Researcher: The target is rubrerythrin from Nitratidesulfovibrio vulgaris: MKSLKGSRTEKNILTAFAGESQARNRYNYFGGQAKKDGFVQISDIFAETADQEREHAKRLFKFLEGGDLEIVAAFPAGIIADTHANLIASAAGEHHEYTEMYPSFARIAREEGYEEIARVFASIAVAEEFHEKRFLDFARNIKEGRVFLREQATKWRCRNCGYVHEGTGAPELCPACAHPKAHFELLGINW

The starting minibinder is: RFPPEGAEQEEAALNFVAALAEKYGLSEEQYEAARNAVLESKHLDKAGWRVFQHLRAQGLIKAAVDLYYEYVELRAELEASGRFVRYNR

This is the structural model for those sequences.
């Protein structure tokens, strides 16, 4: 692949790297807030998503060839709010990335002859669409009172110790480890 | 402006901005800026972010969060009824 030096794609890679790096930090902070707000599952989802943004940033950084570049871009200048607001703000940022930023950067990379980089931008956008979906689903669960309660009886797992409760809602305390409701999630099987 | 196939989505998005403007007491300038941000987005997929960004930049954090959440619910309703027009998908 030809050198990136002096291309629009070189600057776009650095812009995306900065954005992914900034999002990673924000998601770690929002994870801390989610734990304070009593949503341990959501805290862990923010941490997992932050790690995934770190991996996107790393892939982008590895294309760069050294030197210093000047870029001009806007990034969220705060804030850490309650968990519902943080989920919505995160979802909005992810939506912008996968509907506007990454498609535009992929188009420019193709026009400049960087087909591999264009595919990387497009592939990252696929992950960001899922990030938005998951943030929005959790935000809706908070808004509708469904984080710890459902209409039909189902299984709830304590993330702290593995105890499984069956009912329409998670218990106030885990009977096995005494940790509070904040540690419960729907029992899921991804195997 | 949204393309012709998205005109229904444009109208719904603008009505939502109007309702938000009343709920949060937006000034005429704030309302017009939000309205123009919707029109300039040209698609519902992009309108939520652009208006969210605009409202957040004005320090209207609660309004921005409420707007984006309601926009997402509108998108979900349109998808469920087969009326959602996607851009570049």
């Amino acid at each position: 692949m030809k050198s990136l030096k002096g291309s629009r794609t070189e600057k776009n890679i650095l812009t995306a790297f900065a954005g992914e790096s900034q999002a990673r930090n924000r998601y770690n902070y929002f994870g801390g807030q989610a734990k304070k707000d009593g949503f341990v599952q959501i805290s862990d989802i923010f941490a997992e998503t932050a790690d995934q943004e770190r991996e996107h940033a790393k892939r982008l950084f590895k294309f760069l060839e050294g030197g210093d570049l000047e870029i001009v871009a806007a990034f969220p200048a705060g804030i850490i709010a309650d968990t519902h607001a943080n989920l919505i703000a995160s979802a909005a940022g992810e939506h912008h990335e996968y509907t506007e930023m990454y498609p535009s950067f992929a188009r420019i990379a193709r026009e400049e002859g960087y087909e591999e980089i264009a595919r990387v931008f497009a592939s990252i956008a696929v992950a960001e669409e899922f990030h938005e979906k998951r943030f929005l689903d959790f935000a809706r669960n908070i808004k509708e009172g469904r984080v710890f309660l459902r209409e039909q009886a189902t299984k709830w797992r304590c993330r702290n110790c593995g105890y499984v409760h069956e009912g329409t809602g998670a218990p106030e305390l885990c009977p096995a480890c005494a940790h509070p409701k904040a540690h419960f999630e729907l029992l899921g099987i991804n195997w | 402006r949204f393309p012709p196939e998205g005109a229904e989505q444009e109208e719904a998005a603008l009505n939502f901005v109007a309702a938000l403007a009343e709920k949060y007491g937006l000034s005429e300038e704030q309302y017009e800026a939000a309205r123009n941000a919707v029109l300039e987005s040209k698609h519902l997929d992009k309108a939520g972010w652009r208006v969210f960004q605009h409202l957040r930049a004005q320090g209207l954090i609660k309004a921005a969060v409420d707007l984006y959440y309601e926009y997402v619910e509108l998108r979900a309703e349109l998808e469920a009824s087969g009326r959602f027009v996607r851009y570049n998908r």

Modeller: Every structure and outcome here is a computed prediction, not a laboratory measurement.

Researcher: What happens on changing the binder's alanine 33 to aspartate, in helix 2?

Modeller: Predicted affinity decreases, so the starting design remains the running best. Neither side chain keeps contact with the target. Elsewhere, binder Tyr68 loses its hydrogen bond to target Glu132, and binder Arg89 its salt bridge to target Glu129, which suggests an indirect effect.

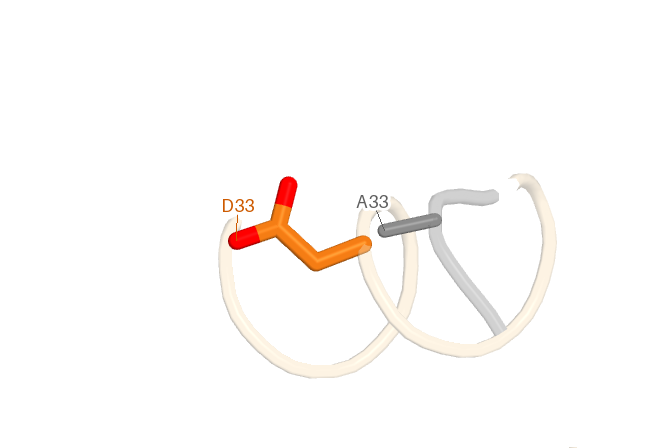
Alanine 33 to aspartate, with the old side chain gray and the new one orange; target residues, blue in close-ups, are too distant to appear. The close-ups each come from a single predicted structure, whose polar contacts are dashed; the text goes by what most predictions agree on, which may be fewer bonds.

Researcher: Suppose alanine 33 to aspartate comes with glycine 48 to histidine and arginine 56 to methionine in helix 3, plus tyrosine 71 to serine in helix 4?

Modeller: The predicted effect is positive, and this mutant becomes the running best. Of the four positions, only 56 reaches the target: arginine rested against target Pro76, whereas methionine grazes Ala89. Binder Lys46 gains a salt bridge to target Glu100, and binder Tyr69 now packs against and hydrogen bonds to target His84, while binder Glu73 and Arg89 lose their salt bridges. No single edit can take the credit, and all four carry forward, including the aspartate that was unfavorable alone.

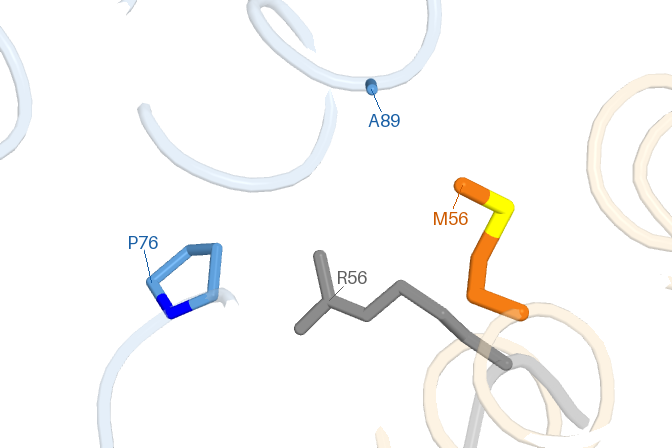
Arginine 56 to methionine, with target Pro76 and Ala89.

Researcher: What about asparagine 88 to isoleucine, in the binder's terminal loop?

Modeller: Predicted affinity is about the same, and the edit is not kept. The asparagine only brushes target Ala125, Val126 and Glu129, and isoleucine makes no lasting contact. Those light touches probably contribute little.

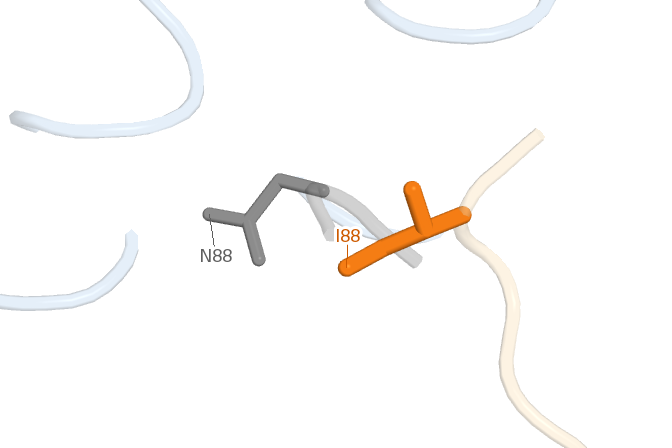
Asparagine 88 to isoleucine, with the old binder overlaid on the new pose and no target residue near enough to draw.

Researcher: And arginine 75 to leucine, in helix 4?

Modeller: Predicted affinity decreases sharply, so arginine stays. It lies against target His95, hydrogen bonds to it, and forms a salt bridge with target Glu132. Leucine is shorter and can make neither polar interaction, a plausible reason for the loss. The mutant cannot be placed on the target with confidence, so its contacts are unknown.

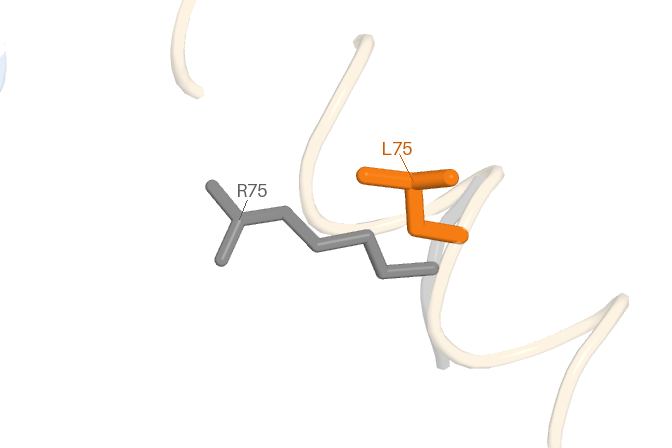
Arginine 75 to leucine, with the old binder superimposed on the new pose and no target residue within drawing range.

Researcher: Back in helix 3, how does methionine 56 to glutamine fare?

Modeller: The predicted effect is neutral, and the running best keeps methionine. Both side chains just skim target Ala89. Other contacts trade places: target Glu100 gains a hydrogen bond from binder His43 but loses its salt bridge with binder Lys46. Binder Glu73 regains a salt bridge to target Arg140, while binder Arg75 loses its hydrogen bond to target His95. These shifts may roughly cancel.

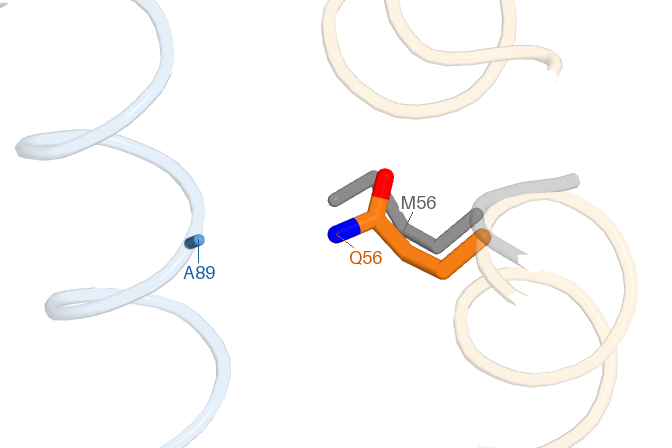
Methionine 56 to glutamine, beside target Ala89.

Researcher: Take lysine 46 to tyrosine in helix 3, tyrosine 68 to methionine and valine 72 to tyrosine in helix 4, and tyrosine 87 to leucine in the loop. What do they do together?

Modeller: The predicted effect is strongly negative, and none is kept. Binder Tyr46 lies against target His96 and Glu100 but cannot replace lysine's salt bridge. Binder Met68 still meets target Ile88 and Ala92, but gives up Ala91 and the hydrogen bond to Glu132. Binder Tyr72 now bonds to that glutamate while retaining contact with target Leu136, and binder Leu87 loses touch with target Thr99. Binder Trp49 also loses its hydrogen bond to target His96. This mutant alone cannot show which edit costs most.

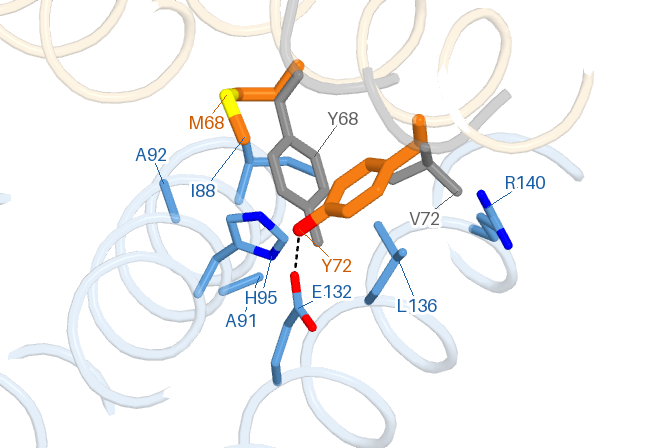
Tyrosine 68 to methionine and valine 72 to tyrosine, with target residues including Ile88, Ala92, Glu132 and Leu136.

Researcher: What does alanine 19 to arginine do, in helix 1?

Modeller: Predicted affinity increases, making this the running best. Neither residue has a stable contact with the target, so the contacts do not explain the gain.

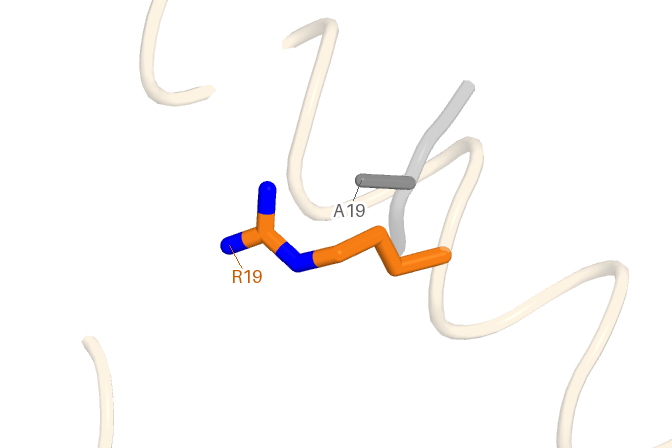
Alanine 19 to arginine, with the old binder laid over the new pose and no target residue close enough to show.

Researcher: How about tyrosine 68 to leucine?

Modeller: There is a large decrease in predicted affinity, and tyrosine stays. Its ring sits against target Ile88, Ala91, Ala92 and Leu136, while its hydroxyl bonds to Glu132. The leucine mutant has no reliable docking position. Like methionine earlier, leucine is hydrophobic but lacks both ring and hydroxyl, suggesting that this site rewards broad packing combined with a polar tip.

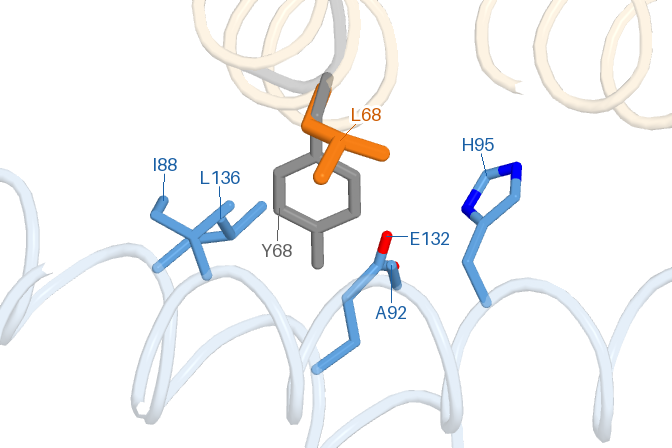
Tyrosine 68 to leucine, with the old binder overlaid on the new pose, near target Ile88, Ala92, His95, Glu132 and Leu136.

Researcher: And lysine 46 to tyrosine by itself?

Modeller: Its predicted effect is strongly negative, so the running best stands. The ring again contacts target His96 and Glu100 in place of the salt bridge to Glu100. Next door, binder Asp45 stops packing against target His95 and sits near the like charge of Glu100. The bulky ring may disturb the local fit while offering the glutamate no polar bond.

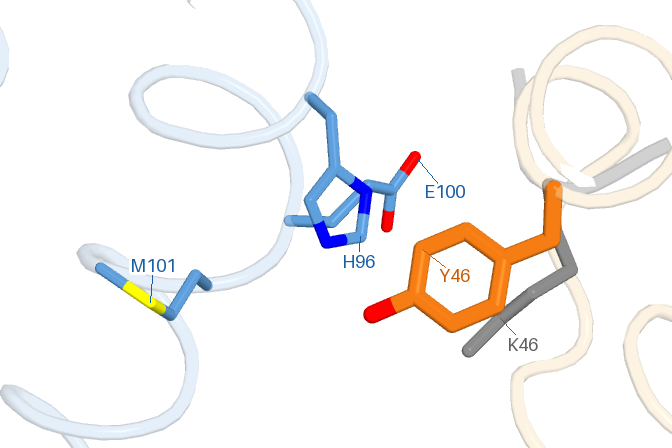
Lysine 46 to tyrosine, with target His96, Glu100 and Met101.

Researcher: What follows from valine 72 to aspartate?

Modeller: Predicted affinity decreases steeply, and valine is retained. It makes a hydrophobic contact with target Leu136, whereas the mutant's placement is too uncertain to assign contacts. A charge is probably costly to bury against leucine, and target Glu132 nearby may repel it.

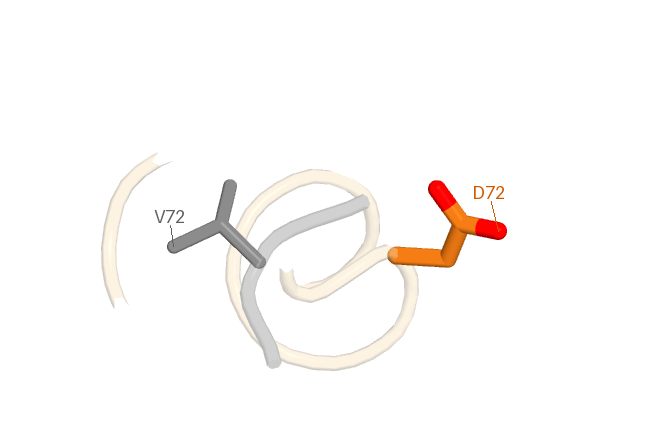
Valine 72 to aspartate, with the old binder superimposed on the new pose and no target residue in range.

Researcher: Consider lysine 46 to histidine with three helix 4 edits: tyrosine 68 to glutamate, tyrosine 69 to methionine and arginine 75 to tyrosine.

Modeller: The predicted effect is large and negative, so all four are dropped. No trustworthy arrangement of the complex emerges. In the running best, Tyr69 hydrogen bonds to target His84 and packs against it, Ile88, Leu136 and Lys143, while the other three supply polar bonds to target His95, Glu100 and Glu132. Replacing so much of the interface probably explains the result, though the blame cannot be apportioned.

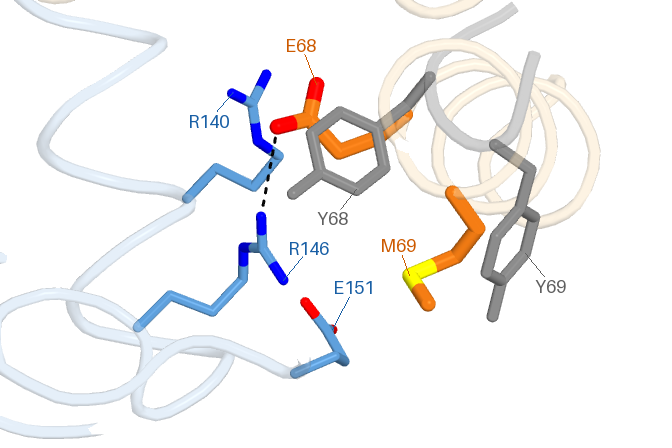
Tyrosine 69 to methionine and tyrosine 68 to glutamate, with the old binder overlaid on the new pose and target Arg140, Arg146 and Glu151 drawn.

Researcher: What about tryptophan 49 to serine, in helix 3?

Modeller: Predicted affinity decreases greatly, so tryptophan remains. Its rings cover target Ala92, Gly93 and His96, and it hydrogen bonds to that histidine. Serine keeps the hydrogen bond but none of the packing. Meanwhile, binder Arg50 replaces Lys46 in the salt bridge to target Glu100. The likely lesson is that small target residues such as alanine and glycine leave a surface that takes a large side chain to cover.

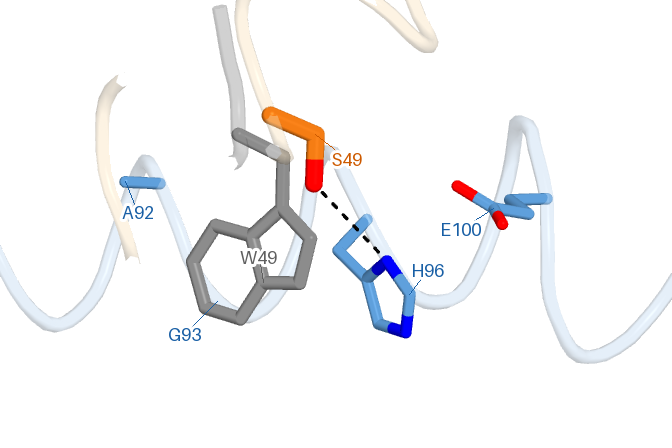
Tryptophan 49 to serine, with target Ala92, Gly93, His96 and Glu100.

Researcher: And lysine 46 to glutamine?

Modeller: Predicted affinity increases slightly, and the edit joins the running best. A hydrogen bond to target Glu100 replaces lysine's packing and salt bridge. Positive charge therefore seems dispensable here. Given the tyrosine result, a slim, flexible hydrogen bond donor may be what suits the position.

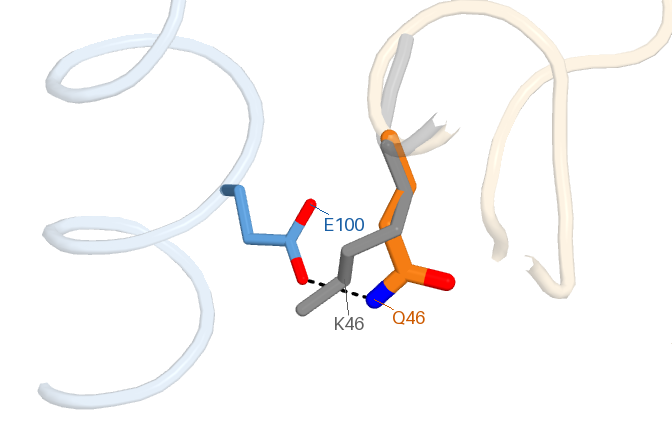
Lysine 46 to glutamine, beside target Glu100.

Researcher: How does phenylalanine 52 to tyrosine fare, also in helix 3?

Modeller: Predicted affinity hardly changes, and phenylalanine stays. It contacts target Ile88, Ala89 and Ala92, whereas tyrosine keeps only Ala92. Binder Arg75 loses its salt bridge, while binder Asp45 and Arg89 gain packing against target Thr99 and Ser104, respectively. The contacts do not clearly explain the even result.

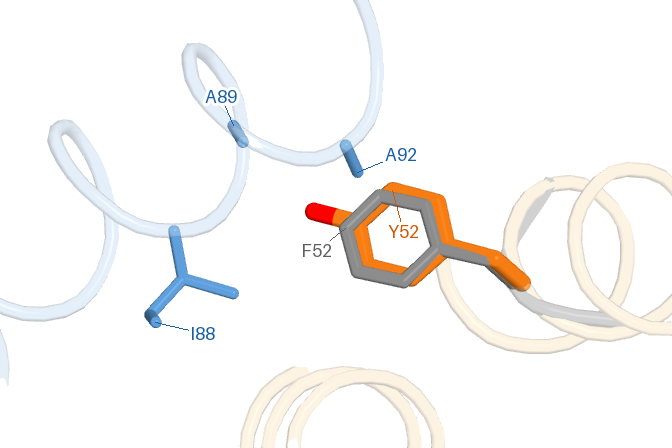
Phenylalanine 52 to tyrosine, with target Ile88, Ala89 and Ala92.

Researcher: Which design is best overall?

Modeller: The mutant that introduced Gln46: RFPPEGAEQEEAALNFVARLAEKYGLSEEQYEDARNAVLESKHLDQAHWRVFQHLMAQGLIKAAVDLYYESVELRAELEASGRFVRYNR

It also carries Arg19, Asp33, His48, Met56 and Ser71. Its predicted affinity is far above the starting design's, and its interface is modelled with confidence.

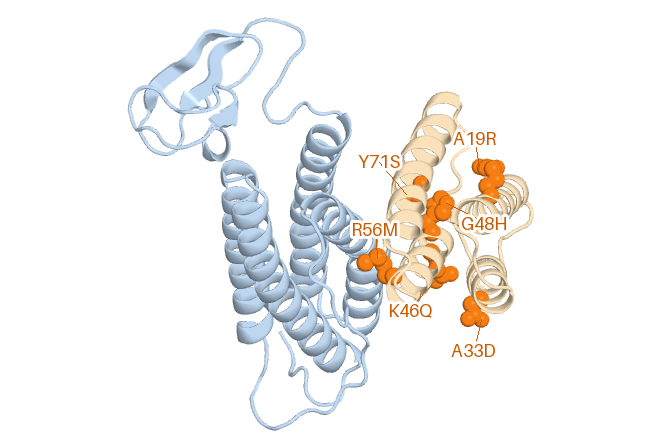
The final complex, with the target pale blue, the binder pale orange and side chains that differ from the start as orange spheres.

Researcher: What does this target want from a binder?

Modeller: The predictions favor hydrophobic packing from binder helices 3 and 4, bordered by polar bonds. Single edits give the clearest support to a large aromatic at binder position 49 over target Ala92, Gly93 and His96; tyrosine at 68, covering target Ile88 and Ala92 while bonding to Glu132; a nonpolar residue such as valine at 72 against target Leu136; and arginine at 75, reaching target His95 and Glu132. At binder position 46, they favor a flexible donor for target Glu100, with glutamine slightly ahead of lysine.

Binder position 52 accepts phenylalanine or tyrosine, and 56 and 88 tolerate the swaps tried. Binder Asp45, Ile61, Val65, Tyr69 and Arg89 complete the modelled interface, though none is tested alone. The predictions argue against shrinking binder Trp49, putting leucine at 68 or 75, placing a negative charge at 72, or putting a bulky tyrosine at 46.